The binder covered a patch of the target made of one face of a helix near the N-terminus, a short strand, and the end of a later helix with the loop that follows it. The target was a partial DciA family protein (Dna[CI] antecedent) from Candidatus Erwinia haradaeae, and the binder was a nanobody of 121 residues.

Target sequence: MRDHQPQLAQSFLEKAQKKSILQYIYQRITILNEVRLLSYKVIPESLHPWYNIANIHQNTLILNAANANYLMCLHYEKSNLLKTLQEKLLPSLKFIHIRIDPTITTQAAKITQDHHDRFYIDSE

Starting nanobody: EVQLVESGGGLVQAGGFLRLSCELRGSTLSDYAMAWFRQAPGKEREFVAGMDTDGSKYEFVKGRFTISRDNAKSTVYLQMSSLKPEDTAIYFCARNDLPFFVRSPRLGYYWGRGTQVTVSS

Backbone model:
């Protein structure tokens, strides 16, 4: 449990913490995107719309799969993906966990539609 | 004010061994995962070994380099054995500020100044 610290220099701590938190979030997003791009070199192209990289937690990479069938397909790829990620990007990675997120089917359709309609998604 | 002070580098003959030391000042060593990187002339800085706060080790120079720590001395070590001329590099100690190690030297590390290791044939 984190103790409450009613810091008098609250505004300084907030400013320092916000800058540090933003840099930390940026680094995590950058690393997760690199994981996604590297995964495309390992995982067959037919599967690419049907998974995404959710998070890294306790040296476990968490993948979301669109349904149970895609989860099974991705499970077959876990060992090679883990080895490649350990060798090229994340030396401390221990496990890959795959869970089902049915919203991926909706998200994949939206992404495909955006490409066809040439919608711009601002990545602020 | 955080400082990482590497020492123990030098010139050694092939087949020899060295122990590098890295003292962490201004932070509590047991709170941080620590890593060693190396940079040969003209090459990118590369991950050599890491140790998590729970003592888990990630050692990429198989069978030759071992990472360890002594929290009482606030010091991390890299034990180097069976040294080869290709091990010649500047060795950097790094404090890891992320909850996982990354091979890229560009993200997540606070760096020491480095110590030179030269392995002659």
């Amino acid at each position: 449990m984190r103790d409450h610290q009613p810091q008098l220099a609250q505004s300084f701590l907030e400013k320092a913490q916000k800058k540090s938190i933003l840099q930390y979030i940026y680094q995590r997003i950058t690393i997760l995107n690199e994981v996604r791009l590297l995964s495309y070199k390992v995982i067959p192209e037919s599967l690419h719309p049907w998974y995404n990289i959710a998070n890294i937690h306790q040296n476990t990479l968490i993948l979301n799969a669109a349904n149970a069938n895609y989860l099974m397909c991705l499970h077959y790829e876990k060992s090679n993906l883990l080895k490649t990620l350990q060798e090229k990007l994340l030396p401390s990675l221990k496990f890959i966990h795959i869970r089902i997120d049915p919203t991926i089917t909706t998200q994949a359709a939206k992404i495909t539609q955006d490409h066809h309609d040439r919608f711009y998604i601002d990545s602020e | 004010e955080v400082q990482l002070v590497e020492s123990g580098g030098g010139l050694v003959q092939a087949g020899g061994f060295l122990r590098l030391s890295c003292e962490l000042r201004g932070s509590t060593l047991s709170d941080y995962a620590m890593a060693w990187f190396r940079q040969a002339p003209g090459k990118e800085r590369e991950f050599v070994a890491g140790m998590d706060t729970d003592g888990s080790k990630y050692e990429f120079v198989k069978g030759r380099f071992t990472i360890s720590r002594d929290n009482a001395k606030s010091t991390v070590y890299l034990q180097m054995s069976s040294l080869k001329p290709e091990d010649t590099a500047i060795y950097f100690c790094a404090r890891n500020d992320l909850p996982f190690f990354v091979r890229s030297p560009r993200l997540g590390y606070y760096w020491g100044r480095g110590t030179q290791v030269t392995v002659s044939s």

Numbering is sequential along each chain and follows no antibody scheme. Every structure and effect described here was computed, not measured.

At the start, CDR3 made most of the contacts. Its L98, P99, F100, V102 and L107 lay against the target's first helix, with F100 also reaching target I56 and L90, while F101 and R103 held the region from Q86 to S92. The binder's Y58, in CDR2, and framework F47 and F60 met the target loop at P91, S92 and K94. Each trial altered the template, meaning the best design so far.

In the first trial, the F100V/F101Y variant was predicted to recognize the target far less well than the template. It could not be placed reliably on the target. Valine may have been too short to span target I31, I56 and L90 as F100 had, but the hydroxyl added at 101, near target P91 and S92, could also have contributed.

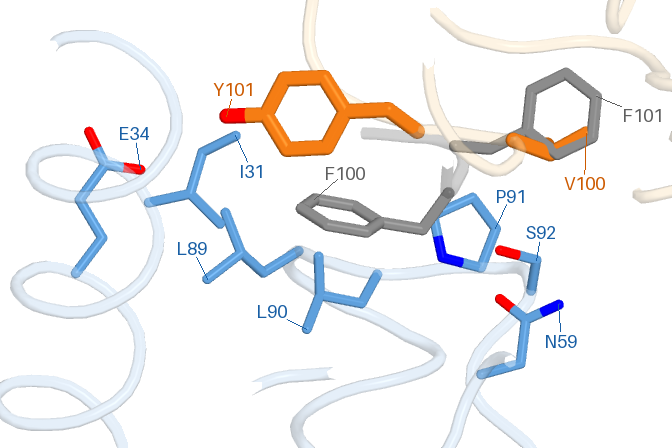
F100V/F101Y laid onto the earlier pose near target I31, L90, P91 and S92, with old side chains gray, new ones orange and target residues blue. The close-ups each come from a single predicted structure, whose polar contacts are dashed; the text goes by what most predictions agree on, which may be fewer bonds.

When introduced into the template, L98P/L107T severely impaired predicted binding. Again the pose was uncertain. Both leucines had covered the first helix, L98 at target Y24 and L107 at Q27, T30 and I31, so lost hydrophobic cover or a backbone constrained by proline could have been responsible.

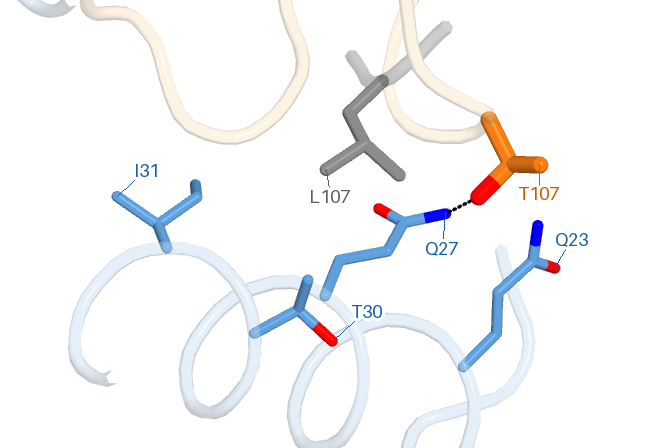
L107T beside target Q23, Q27, T30 and I31.

Carrying G108H, the binder was expected to bind worse than the template. This CDR3 glycine had only grazed target Q27, and histidine found no lasting partner. The binder's Y109 gained contact with target Q23 while F47 left P91, suggesting that the ring was accommodated by a small rearrangement.

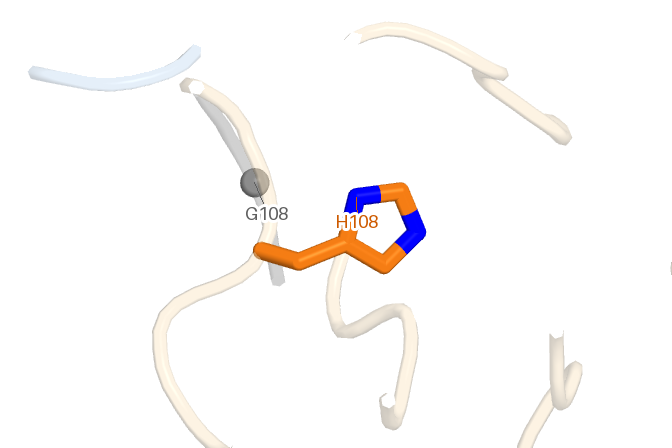
G108H, with the old binder laid onto the new pose and no target residue close enough to be drawn.

With Y58M/V102L, modelled recognition was poorer. Methionine touched target P91 in place of tyrosine's S92 and K94, and leucine stayed on I31. The pose shifted, adding hydrogen bonds to target S92 and Q27 but pulling the binder's F47 and F60 off P91 and P99 off Y24. Either change could have caused the movement.

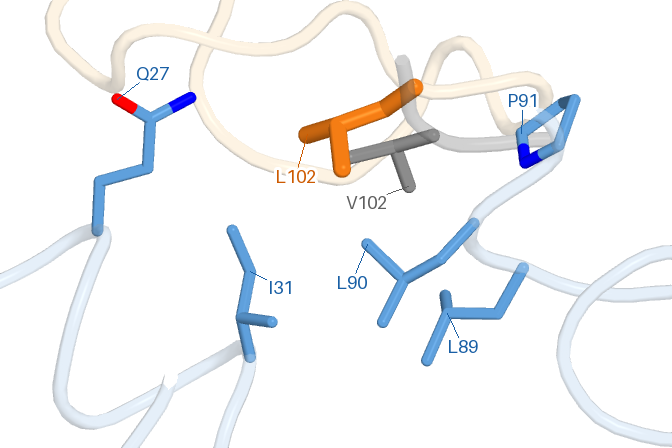
V102L among target Q27, I31, L89, L90 and P91.

V102T alone weakened predicted binding. Threonine has nearly the shape of valine and still met target I31, so the likely cost was putting a hydroxyl against a hydrophobic side chain.

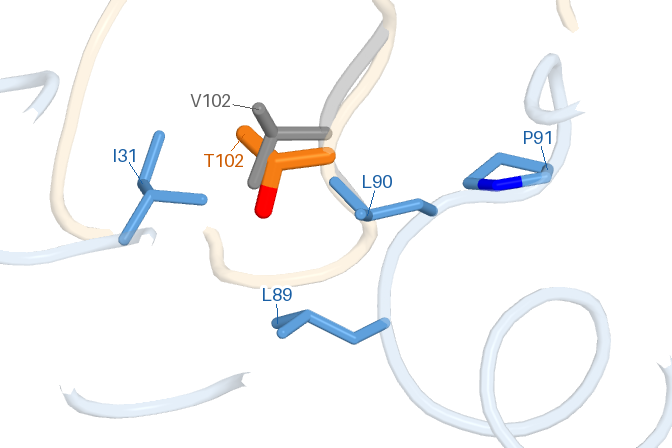
V102T near target I31, L89, L90 and P91.

The binder carrying L107Y was computed to bind about as well as the template. Tyrosine kept target T30 and I31, gave up Q27 and reached E34 with a hydrogen bond. The exchange appeared to be even, and leucine stayed.

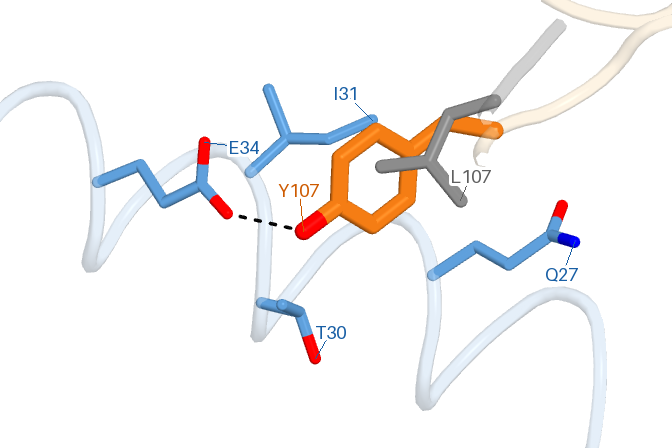
L107Y beside target Q27, T30, I31 and E34.

In the F101P/R103K variant, predicted recognition improved. Proline lost phenylalanine's contact and backbone hydrogen bond with target S92, only brushing L89 and P91. Lysine dropped arginine's bond to the Q86 backbone but kept the one to E87, along with the main-chain bond to L89. The binder's V102 gained target L89, while P99 left Y24 and F100 left I31. These contacts did not explain the gain, though proline may have steadied the loop. This variant became the template.

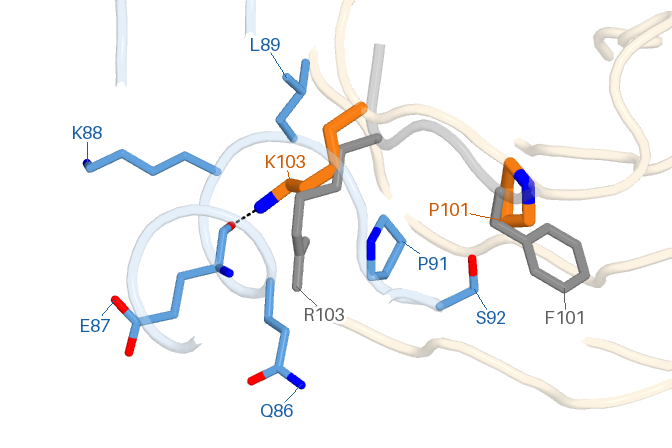
F101P/R103K along target Q86 to L89, P91 and S92.

Introducing L98F/K103Q greatly reduced predicted binding. Phenylalanine retained target Q27 and R28 but traded Y24 for I31. Glutamine still hydrogen-bonded to the target backbone at Q86 and E87, yet lacked the positive charge that generally suits the exposed carbonyls at a helix end. Either loss might have mattered.

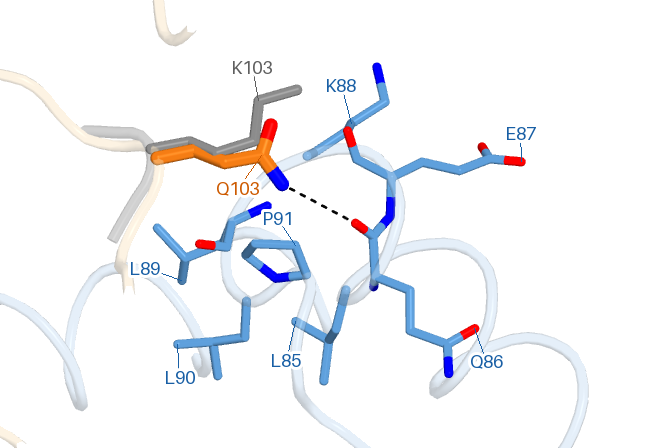
K103Q beside the target stretch from L85 to P91.

With R106T/G108D in CDR3, the binder was expected to bind much like the template. A hydrogen bond from threonine replaced the salt bridge from R106 to target E34, and position 108 kept its backbone bonds to Q23 and Q27. Neither the salt bridge nor glycine seemed essential, but the pair was not kept.

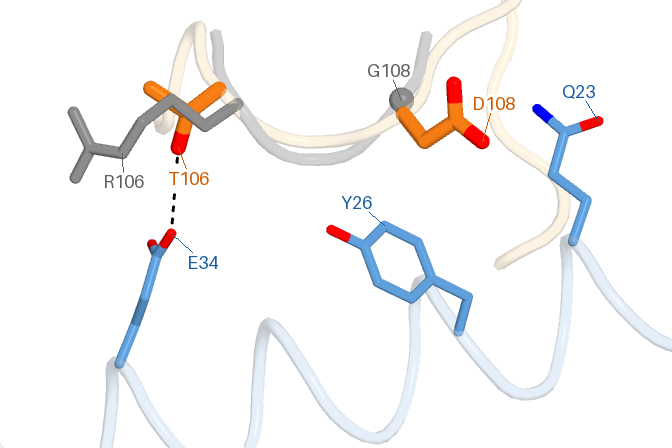
R106T/G108D near target Q23, Y26 and E34.

For D52S/D97Y, modelled recognition was better than the template's. In CDR3, D97 had touched only target Q27, whereas tyrosine lay along S20, Q23, Y24 and Q27 and bonded to Q27 through its backbone. In CDR2, D52 had lacked a regular partner, and serine just reached target S92. The wider cover of the helix was the likelier cause, although the changes were not separated. Both were carried forward.

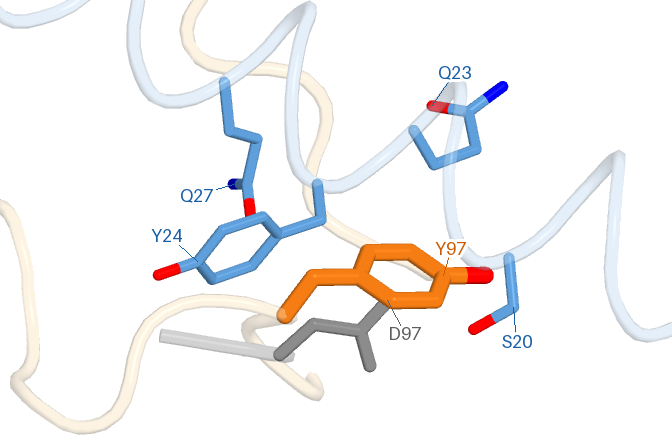
D97Y against target S20, Q23, Y24 and Q27.

Y97M had little effect on predicted binding. Methionine reproduced tyrosine's contacts, suggesting that a long, largely nonpolar side chain sufficed without a ring. The binder's R106 lost its salt bridge and L107 left target I31, at no evident net cost. The template kept tyrosine.

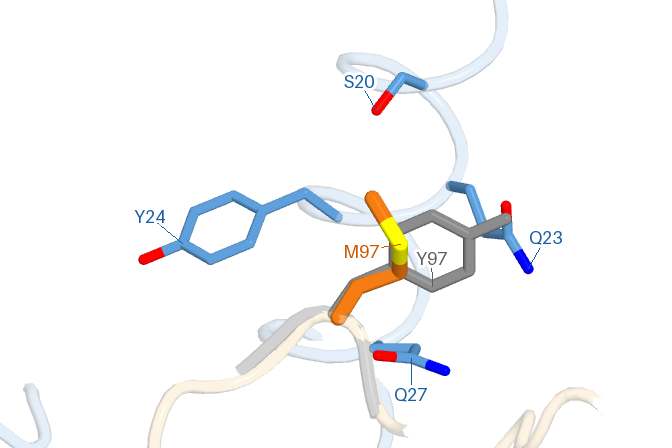
Y97M against target S20, Q23, Y24 and Q27.

Carrying Y58H, the binder was likewise computed to match the template. Histidine covered target P91 and S92 as tyrosine now did, and the binder's F47 returned to P91. A smaller ring apparently served, but it was not adopted.

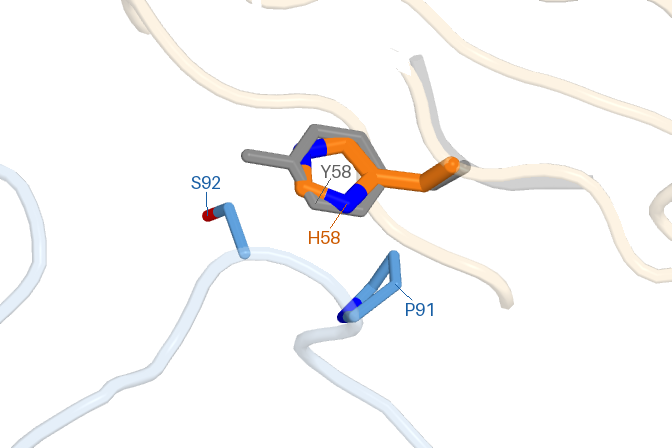
Y58H beside target P91 and S92.

In the Y58K variant, predicted recognition was poorer. Lysine held target P91 but not S92, and although the binder's F47 regained P91, R106 lost E34 and L107 lost T30 and I31. A flexible, charged chain seemed a poor substitute for a ring on this loop.

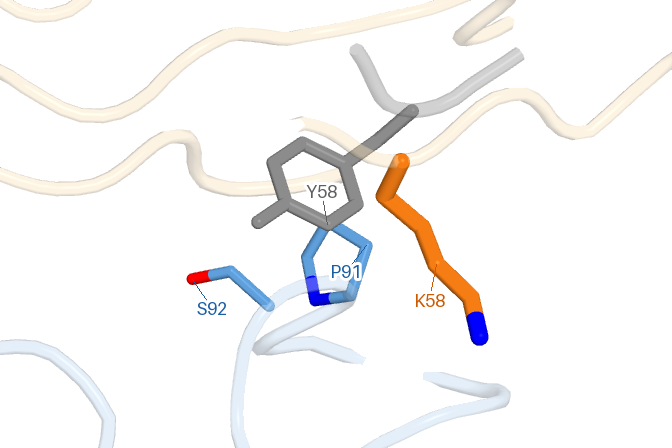
Y58K beside target P91 and S92.

Introduced alone, F100I sharply impaired modelled binding. Isoleucine still reached target I56 and L90 and added N59, but the binder's L98 came off Y24 and Q27, and Y58 came off S92. New contacts elsewhere, including those to target Q58 and K94, did not compensate. Hydrophobicity alone was apparently insufficient, and the flat ring may have set the position of the whole loop.

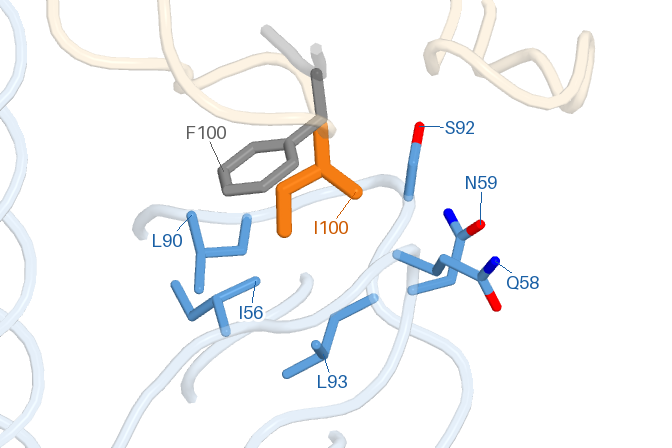
F100I among target I56, Q58, N59, L90, S92 and L93.

With Y58R/K103V, the binder was expected to bind far worse. Arginine, like lysine at 58, touched only target P91. Valine preserved the main-chain bond to L89 but could not donate a side-chain bond to the E87 backbone. The binder's N96, V102 and R106 also lost contacts, and neither change could be singled out.

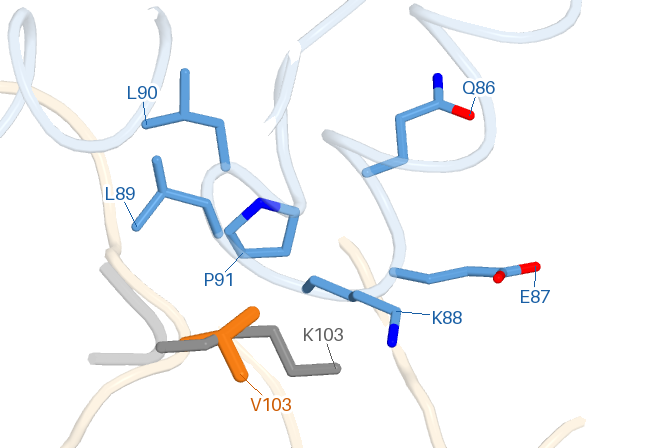
K103V beside the target stretch from Q86 to P91.

Predicted recognition by Y97D/P101Y was far below the template's, and no dependable pose emerged. Aspartate presumably surrendered the cover of target S20, Q23 and Y24, while tyrosine removed proline's constraint on the loop. Both variants with Y101 lacked a reliable pose, but each carried another change.

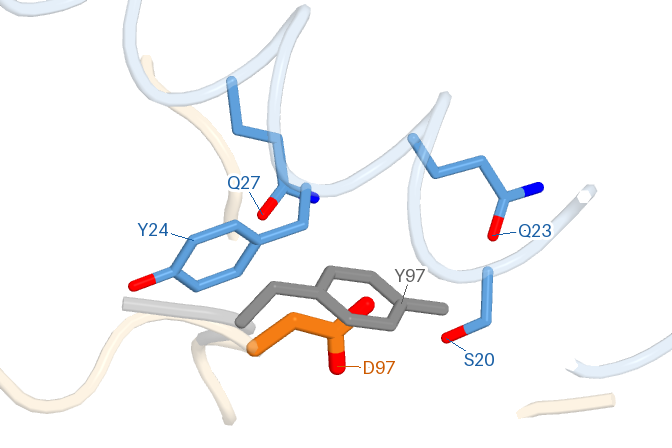
Y97D near target S20, Q23, Y24 and Q27.

When introduced into the template, P99G improved predicted binding. P99 had no regular contact by then, and glycine only grazed target Q58. However, the binder's F100 extended to target H57 and Q58, and D54 formed a hydrogen bond to Q58, while N96 lost its bond to Q27. A freer backbone probably let F100 settle against the strand. This became the template.

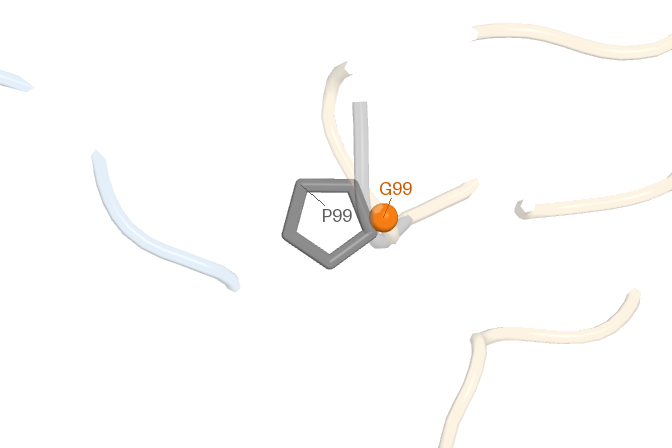
P99G, with no target residue close enough to be drawn.

Carrying F100Q/K103Y, the binder was computed to bind far worse. Glutamine made hydrogen bonds to target S92 and the Q58 backbone but abandoned I56 and H57. Tyrosine lay along E87, K88, L89 and P91 without lysine's bond to the E87 backbone, and the binder's D54, F60 and L98 also lost contacts. The new polar bonds apparently could not offset these losses.

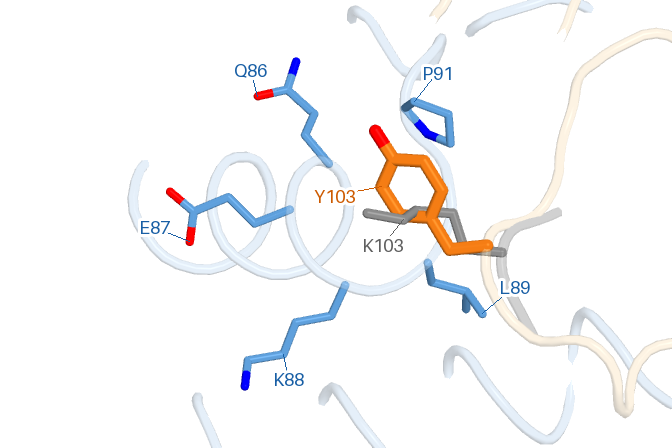
K103Y beside target Q86 to L89 and P91.

The best design overall combined D52S/D97Y/P99G/F101P/R103K. It had a confidently modelled interface and was predicted to bind far better than the starting nanobody.

Final nanobody: EVQLVESGGGLVQAGGFLRLSCELRGSTLSDYAMAWFRQAPGKEREFVAGMSTDGSKYEFVKGRFTISRDNAKSTVYLQMSSLKPEDTAIYFCARNYLGFPVKSPRLGYYWGRGTQVTVSS

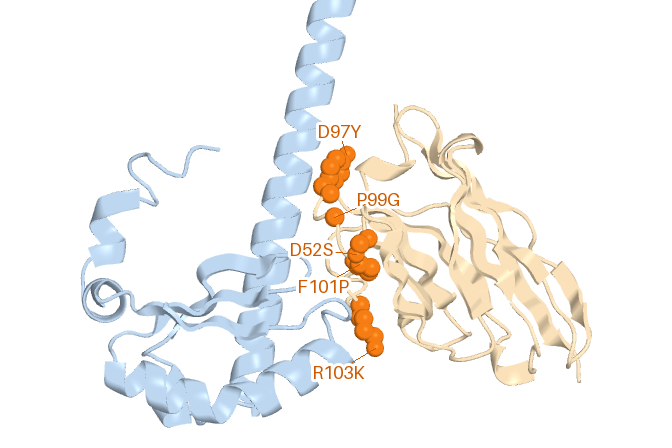
The final complex, with the target pale blue, the binder pale orange and side chains that differ from the start as orange spheres.

Taken together, the predictions favored broad, largely nonpolar cover of the target's first helix. That meant tyrosine or methionine at binder position 97 over target S20 to Q27, leucine at 98 against Y24, Q27, R28 and I31, valine at 102 against I31, and leucine or tyrosine at 107 near T30. At target I56, H57, Q58 and L90 they favored phenylalanine at 100, next to glycine at 99 and proline at 101, though the proline's benefit was never isolated.

On the target loop, the predictions favored a tyrosine or histidine ring at binder position 58 over P91 and S92, with F60 alongside. At 103 they favored a long cationic side chain bonded to the target's E87 backbone, although every replacement there came with a second change. The salt bridge to target E34 appeared dispensable. The clearest things to avoid were isoleucine in place of the ring at 100, a hydroxyl at 102, lysine at 58 and histidine at 108, with tyrosine at 101 also suspect.